The surface this binder covers is a mixed one. Greasy and aromatic side chains lie along strands and a short helix, and a loop rich in acidic residues runs beside them, so a good partner has to bury nonpolar groups in one place and answer charge in another. The target is an MSMEG_0567/Sll0786 family nitrogen starvation N-acetyltransferase from Miltoncostaea, and the sequence below may be one domain of it. The binder is a minibinder of 64 residues. All structures and outcomes here were computed by a model; none was measured in an experiment.

Target sequence: MGDRGAGAGVDVRVARSPEDVAAHHRVRREVFVAEQGIFEHDDRDAWDDHALKVVAEVDGRIVGAVRLYPLDEAGLWKGDRLAVLRDARRLRVGAPLVRFAVATAGGHGGTRMIALIQRRNVPFFGSLGWSAIGAESDFRGTTHQEMEIALAGAEPGFAPGGYAWAYGV
Starting binder sequence: MEEEIKILSPPLRYSDEYVSFVVKYNGKPHQAFADIENLILEIEGKKFQVYLEDGKWKAELIEE

This is the structural model for those sequences.
């Protein structure tokens, strides 16, 4: 009944078209530059040249973003830049974004994904199966927790049909 | 026995003034922060100079 904002109505995909890529970066700017003021102009860095960029769309509007990329250790992936527009946060698009990133990394042969998570979001990531690694740390007044999740694609013969369709959709 | 640290990422922008690196230190990955101007990481009270050599990011202990 009240599942309009649930993951069933959310279209999550890798941003491939110029329009999707622009929308991915727009969501990040609206959150990290305009709302949070962490960056003056944009939040881009060298990872944007080869990271997988993901968008979430609801009712024809792209309202969420996340990016993921492999690190310099076999099987190890990282996610970051999880952003949802303020007016879309009640639509619960964060979980579909994180689940899609996990599945995508697994489909690329990843065995583990890590992320640096602000304390307020730790329960959310925990509810998605992520586990804390090590102790919390403070940096410039913000408390962070490193977290990890094992990727299902690490198992030989894992049936990644969802991974393949996740890439295509 | 030499100090073992491996840089697993290029600089990841954290803000206009800071970057982070994913590093492997004492066998475990974690994310450490550096001022973008000098690229010095502090991990468990030790400082490391990060630099780029032959296309690979490396770190070297700064002894005090």
């Amino acid at each position: 009944m009240g599942d309009r904002g649930a993951g069933a109505g959310v279209d999550v995909r890798v941003a491939r078209s110029p329009e999707d890529v622009a929308a991915h970066h727009r969501v990040r700017r609206e959150v990290f530059v305009a709302e949070q003021g962490i960056f003056e102009h944009d939040d881009r860095d060298a990872w944007d040249d080869h990271a997988l960029k993901v968008v979430a769309e609801v009712d024809g509007r792209i309202v969420g973003a996340v990016r993921l990329y492999p690190l310099d250790e076999a099987g190890l992936w990282k996610g970051d830049r999880l952003a949802v527009l303020r007016d879309a946060r009640r639509l619960r698009v964060g979980a579909p974004l994180v689940r899609f990133a996990v599945a995508t990394a697994g489909g690329h042969g990843g065995t583990r994904m890590i992320a640096l998570i602000q304390r307020r979001n730790v329960p959310f990531f925990g509810s998605l199966g992520w586990s804390a690694i090590g102790a919390e740390s403070d940096f410039r007044g913000t408390t962070h927790q490193e977290m990890e999740i094992a990727l299902a694609g690490a198992e030989p013969g894992f049936a990644p049909g969802g991974y393949a369709w996740a890439y295509g959709v | 026995m030499e100090e073992e640290i491996k840089i697993l990422s290029p600089p990841l922008r954290y803000s206009d003034e800071y970057v982070s690196f994913v590093v492997k230190y004492n066998g475990k990955p974690h994310q450490a922060f550096a001022d973008i101007e000098n690229l010095i990481l502090e991990i468990e009270g030790k400082k490391f100079q990060v630099y780029l050599e032959d296309g690979k990011w490396k770190a070297e202990l700064i002894e005090e």

On the target, W47, Y69, L71, K78, L116 and F139 offered nonpolar or partly nonpolar surface, while E40, D42, D45 and E73 supplied negative charge. The starting binder met them with a loop, residues 8 to 16, and two strands. In the loop, L12 packed on W47, Y69 and K78, R13 paired with D42, and Y14 sat against F139 and H144. In the strands, V22 covered L71 and K78, K24 paired with E73, and Q31 and F33 lay over L116. Each variant below was built on the incumbent, meaning the best design so far, and was compared with it. It is worth pausing once the mutations are named to guess the result.

The first variant was L12M/R13T, in the binder's loop. L12 packed on the target's W47, Y69 and K78. R13 packed on F39 and D45, formed a salt bridge with D42, and bonded to the backbone of D42 and R44, while its own backbone bonded to D45 and R81. The double mutation was computed to be strongly unfavorable, and the starting design remained the incumbent. The model gave no reliable pose, so the new contacts are unknown. Losing the positive charge at 13 may have contributed, but this pair alone cannot assign the blame.

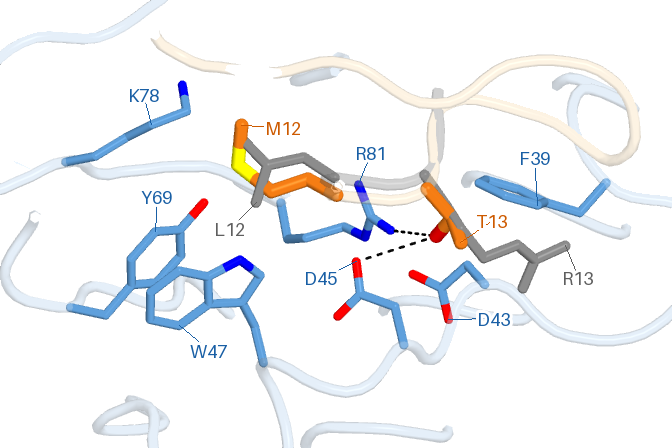
Close-up of R13T and L12M, with the old side chains in gray, the new ones in orange and target residues F39, D43, D45, W47, Y69, K78 and R81 in blue. Each close-up shows one of several predicted models, with close polar atoms joined by dashes; the text counts only contacts that most of the models share.

Next came L8R/Y18E. L8, at the start of the loop, touched the target through a backbone hydrogen bond with D72. Y18, on the first strand, packed on F139 and R140 and hydrogen-bonded to R140. This variant was predicted to be very harmful, so the incumbent stood. Again no trustworthy placement emerged. E18 could in principle have paired with R140, yet it gave up an aromatic ring beside F139. The two mutations were never separated, so neither can be held responsible.

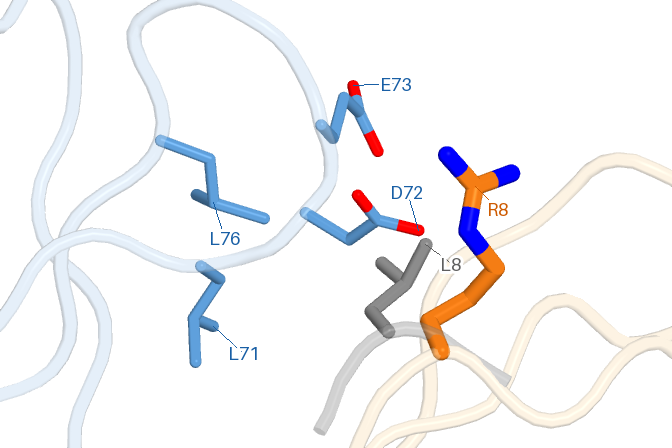
Close-up of L8R with target residues L71, D72, E73 and L76.

V22L/H30R then changed both strands. V22 packed on the target's L71 and K78, and H30 made only slight contact with E146. The variant was predicted to be highly deleterious, and the incumbent was kept. With no dependable pose, the contacts do not explain why. V22L added bulk to a nonpolar position and H30R placed a full positive charge near E146, but which of them did the damage is open.

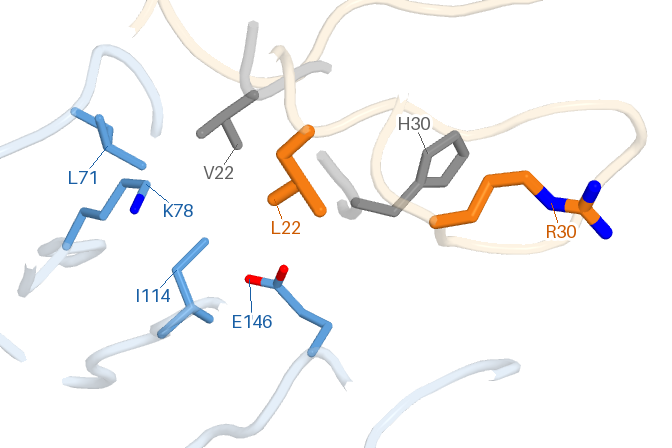
Close-up of V22L and H30R with target residues L71, K78, I114 and E146.

Q31L/F33Q altered two neighbors on the second strand, in effect moving the polar group from 31 to 33. Q31 hydrogen-bonded to K78, packed on L116, and bonded through its backbone to E146. F33 packed on L116 and F139. The swap was predicted to destabilize the complex severely, leaving the incumbent in place. The model could not place this variant reliably. A plausible reading is that a nonpolar group suited 31 poorly and a polar one suited 33 poorly, though the pair does not show how much each mattered.

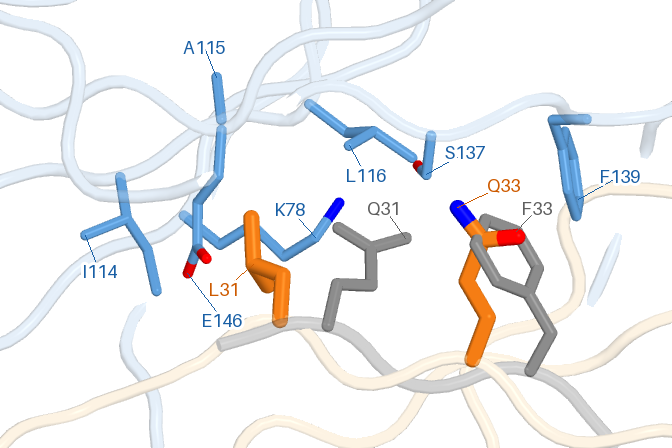
Close-up of Q31L and F33Q with target residues K78, I114, A115, L116, S137, F139 and E146.

P10K/L12M returned to the loop. P10 packed on W47, and L12 covered W47, Y69 and K78 as before. Predicted binding was improved, and this variant became the incumbent, so K10 and M12 were carried forward. K10 now packed on A46 and W47, its side chain bonded to the backbone of A46, and its own backbone bonded to W47. M12 kept all of L12's contacts, and V22 also reached I114. The added contacts at 10 probably helped, but the gain belongs to the pair, since neither mutation was tested alone.

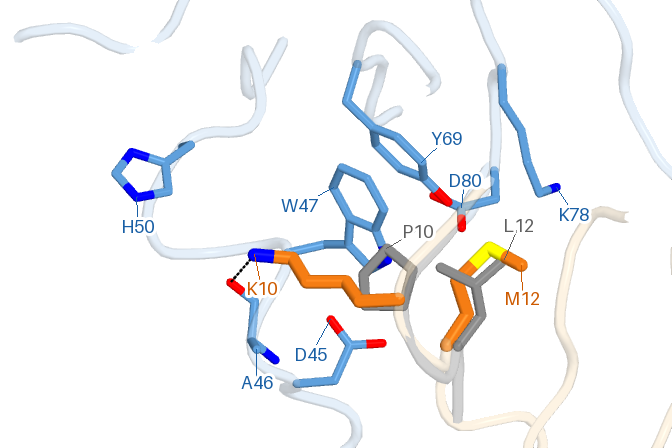
Close-up of L12M and P10K with target residues D45, A46, W47, H50, Y69, K78 and D80.

R13T was now tried by itself. R13 still held its salt bridge with D42, its bonds to the backbone of D42 and R44, and its packing on F39 and D45. The mutation was computed to be strongly unfavorable, and the incumbent did not change. T13 kept the packing and the backbone bonds to D45 and R81, and its side chain bonded to those same two residues, but everything R13 had made with D42 and R44 was gone. Y14 also lost its packing on H144, while P11 gained a backbone bond to W47. Threonine is short and uncharged, so it likely could not replace arginine beside the acidic D42.

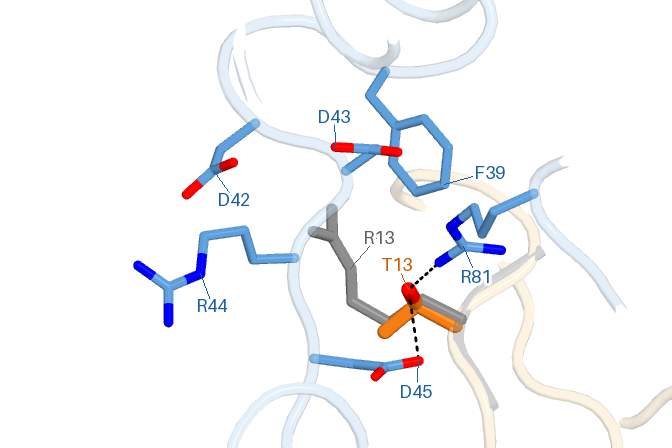
Close-up of R13T with target residues F39, D42, D43, R44, D45 and R81.

D16E lengthened an acidic side chain at the end of the loop. D16 packed on F39 and bonded to the backbone of E40, although its negative charge sat close to that of E40. The mutation was predicted to be neutral, and the incumbent was retained. E16 kept the bond to E40's backbone and the unfavorable closeness of charge, but packed on E40 instead of F39. Nearby, Y14 gained packing on V169 and lost its hydrogen bond to H144. Because charge and main bond were both preserved, a small effect is unsurprising.

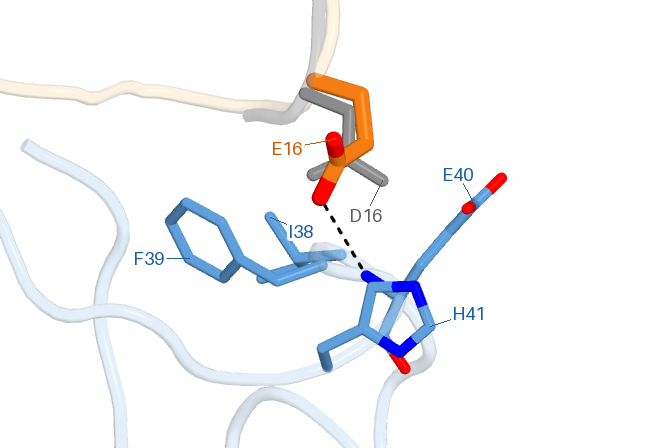
Close-up of D16E with target residues I38, F39, E40 and H41.

Y14T replaced an aromatic residue in the loop with a small polar one. Y14 packed on F139 and H144 and also hydrogen-bonded to H144. The mutation was predicted to be very harmful, so Y14 stayed in the incumbent. No credible pose was found for the variant. Threonine keeps a hydroxyl group but has no ring, which suggests that the aromatic bulk against F139 and H144 mattered.

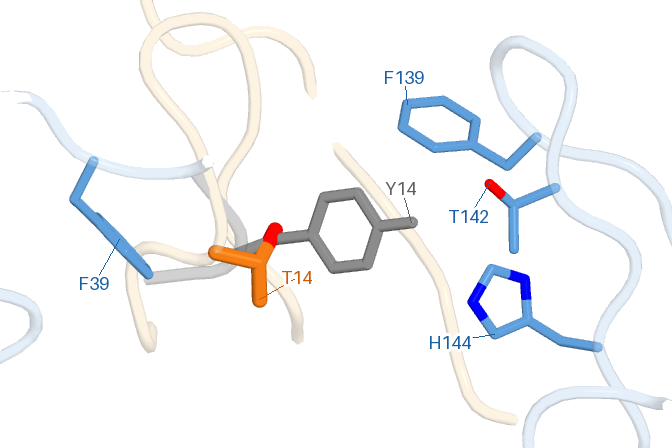
Close-up of Y14T, the variant laid onto the earlier design's pose, with target residues F39, F139, T142 and H144.

Q31I put a branched nonpolar side chain on the second strand. Q31 still bonded to K78, packed on L116, and bonded through its backbone to E146. Predicted binding was greatly reduced, and the incumbent held. The pose was too uncertain to read contacts from. Isoleucine could not make the side-chain hydrogen bond to K78, and losing polarity between K78 and E146 is the likeliest cost.

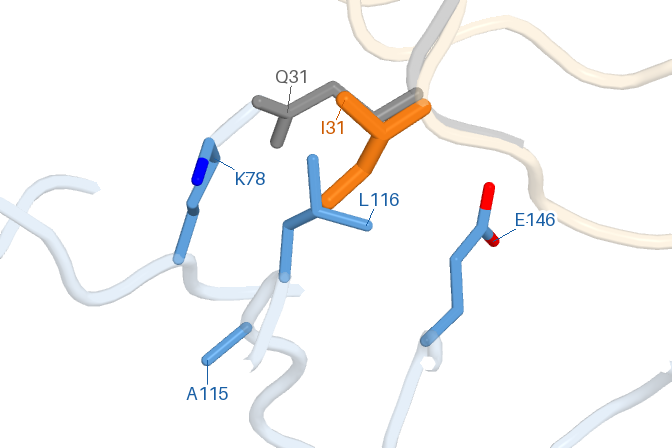
Close-up of Q31I, the variant laid onto the earlier design's pose, with target residues K78, A115, L116 and E146.

R13Q tested a longer polar substitute for the loop arginine, whose contacts with F39, D42, R44, D45 and R81 were unchanged in the incumbent. It was predicted to be strongly deleterious, and R13 was kept. Q13 still packed on F39 and D45 and kept its backbone bonds to D45 and R81, but it lost the salt bridge with D42 and the bonds to the backbone of D42 and R44. Y14 lost both its contacts with H144. Glutamine is polar but neutral, so the missing positive charge is the likely cause.

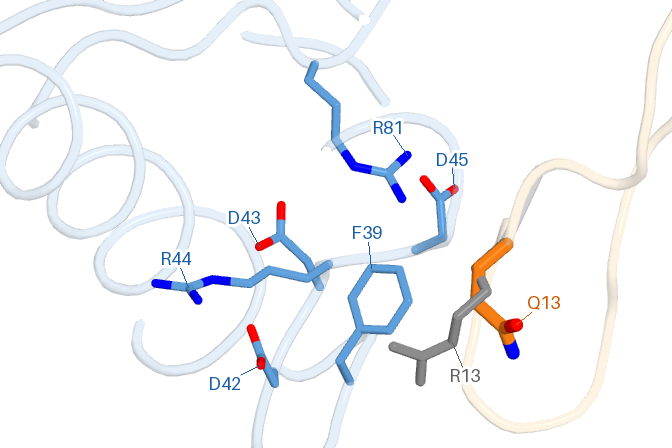
Close-up of R13Q with target residues F39, D42, D43, R44, D45 and R81.

Q31K offered a charged side chain where Q31 had bonded to K78, packed on L116 and used its backbone to hold E146. The mutation was predicted to destabilize the complex greatly, and the incumbent survived. The variant had no pose worth interpreting. Lysine is polar and could have attracted E146, but it also brought a second positive charge near K78, and that repulsion may have outweighed the attraction.

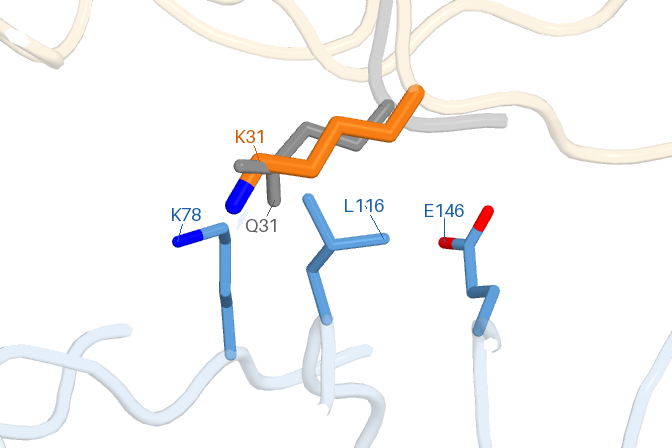
Close-up of Q31K with target residues K78, L116 and E146.

P11S/F33W joined a loop mutation to one on the second strand. P11 made only marginal contact with W47, and F33 packed on L116 and F139. The variant was computed to be highly unfavorable, and the incumbent was unaltered. Its placement was unreliable. Tryptophan is nonpolar and aromatic like phenylalanine but larger, so crowding at 33 is possible; P11S was not tested separately, however, and the cause remains unsettled.

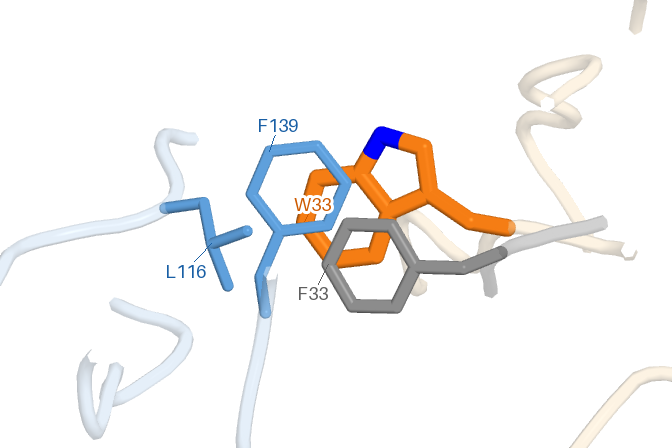
Close-up of F33W with target residues L116 and F139.

R13Q/H30R combined two mutations already met. R13 had its usual contacts around D42, and H30 still made only slight contact with E146. Predicted binding was much reduced, and the incumbent stayed. Q13 kept its backbone bonds to D45 and R81 and its packing on D45, but lost F39 and every contact with D42 and R44. R30 touched E146 no more than H30 had, and Y14 lost its packing on H144. R13Q had been harmful alone, so it probably accounts for much of this result; any separate effect of H30R is unknown.

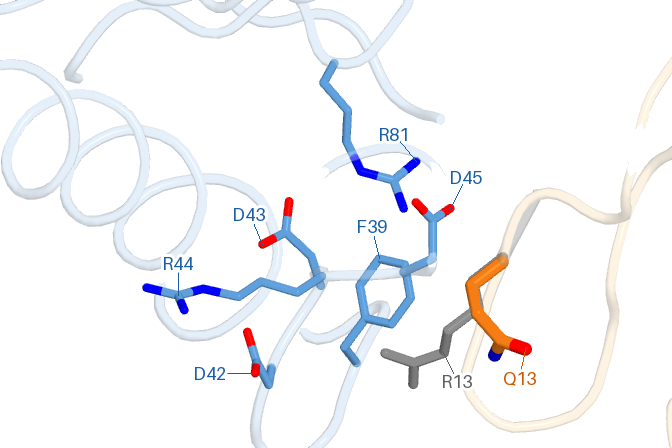
Close-up of R13Q with target residues F39, D42, D43, R44, D45 and R81.

S15K placed a long charged side chain between Y14 and D16. S15 was small and only grazed I38 and F39. The mutation was predicted to be very harmful, and S15 remained. Without a dependable pose the contacts cannot explain the result, though lysine's extra length and charge beside nonpolar I38 and F39 may have been poorly tolerated.

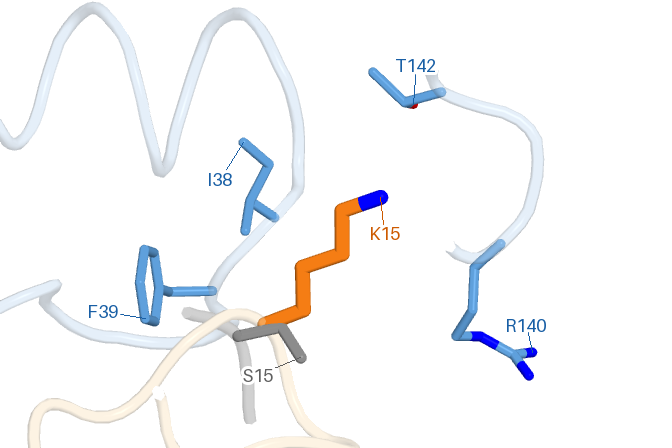
Close-up of S15K, the variant laid onto the earlier design's pose, with target residues I38, F39, R140 and T142.

Q31S shortened the side chain at 31 while keeping it polar. Q31 had bonded to K78, packed on L116 and held E146 through its backbone. The mutation was predicted to be beneficial, and the variant became the incumbent, carrying S31 along with K10 and M12. S31 still packed on L116 and kept the backbone bond to E146. Its side chain gave up K78 and bonded to E146 instead. A small, neutral, polar group seems to suit this spot, which fits the poor results with leucine, isoleucine and lysine.

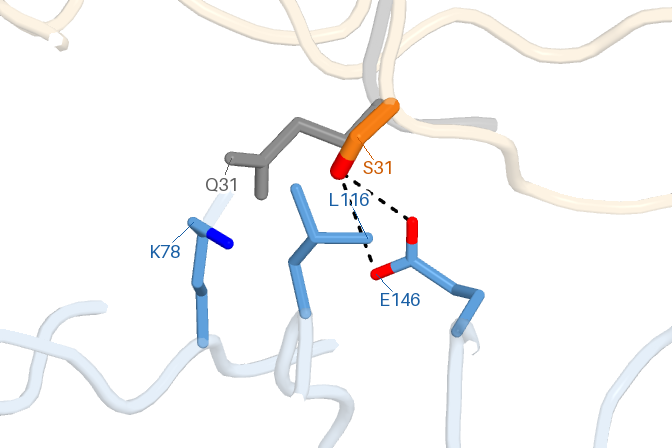
Close-up of Q31S with target residues K78, L116 and E146.

F33Y added one hydroxyl group to the ring that packed on L116 and F139. It was computed to be unfavorable, and F33 was kept. Y33 packed on the same two residues, but M12 lost K78 and P29 lost its packing on I114. The likely cost was placing a polar group in nonpolar surroundings.

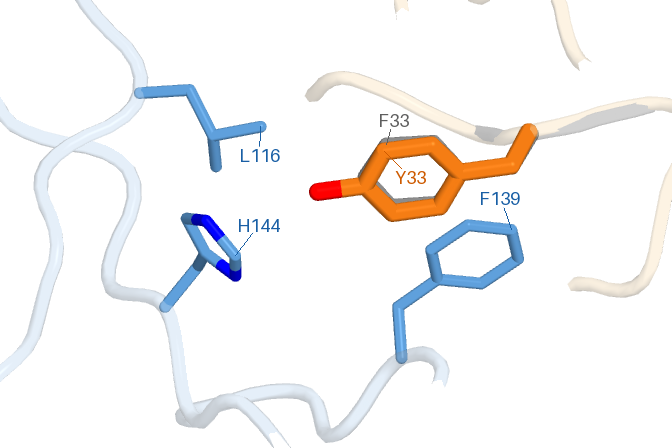
Close-up of F33Y with target residues L116, F139 and H144.

M12I exchanged a flexible nonpolar side chain for a branched one. M12 packed on W47, Y69 and K78. The mutation was predicted to be helpful, and the variant became the incumbent. I12 packed on W47 and K78 but no longer on Y69, so contacts alone do not explain the gain. One possibility is that the stiffer isoleucine side chain lost less freedom on binding.

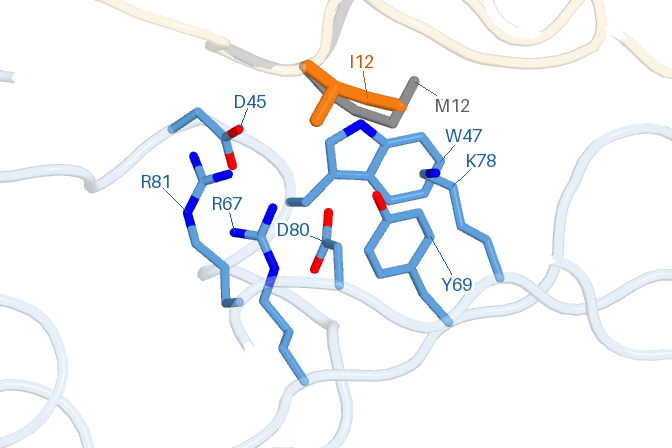
Close-up of M12I with target residues D45, W47, R67, Y69, K78, D80 and R81.

That variant was the best design overall. It differed from the starting binder by P10K, L12I and Q31S, and its predicted binding was far better.

Best binder sequence: MEEEIKILSKPIRYSDEYVSFVVKYNGKPHSAFADIENLILEIEGKKFQVYLEDGKWKAELIEE

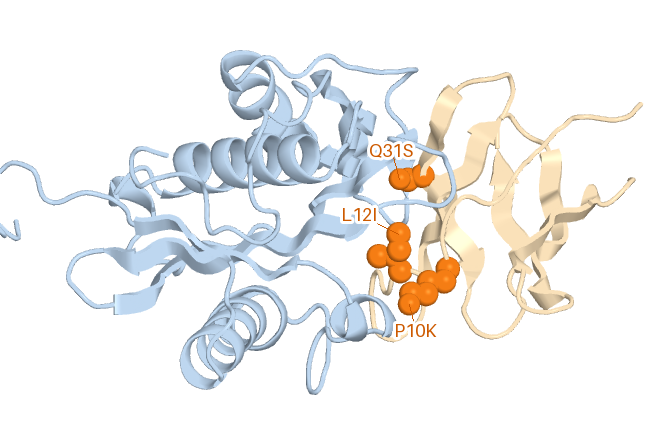
The whole final complex, with the target in pale blue, the binder in pale orange and the side chains that differ from the start as orange spheres.

What, then, does this target want from a binder? The predictions favor a positive charge at binder position 13, facing D42: threonine and glutamine each failed there alone. They favor an aromatic side chain at 14, against F139 and H144, where threonine failed. At 33, over L116 and F139, they favor phenylalanine; even one added hydroxyl was unfavorable, while glutamine and tryptophan failed only in company with other mutations. Position 31, beside L116 and E146, calls for something small, polar and uncharged, and leucine, isoleucine and lysine are best avoided. Position 12, over W47 and K78, suits a nonpolar side chain, with isoleucine predicted to be better than methionine. Lysine at 10 looks promising beside A46 and W47, although it was tested only together with L12M. Position 16 accepts either acid, and 15 is better left small than given a lysine. Positions 8, 11, 18, 22 and 30 changed only in combinations, so the poor results there call for caution rather than a rule. Overall, the predictions favor matching each part of the surface in kind: positive charge for the acidic loop, nonpolar and aromatic groups for the greasy strands, and a small polar group near E146.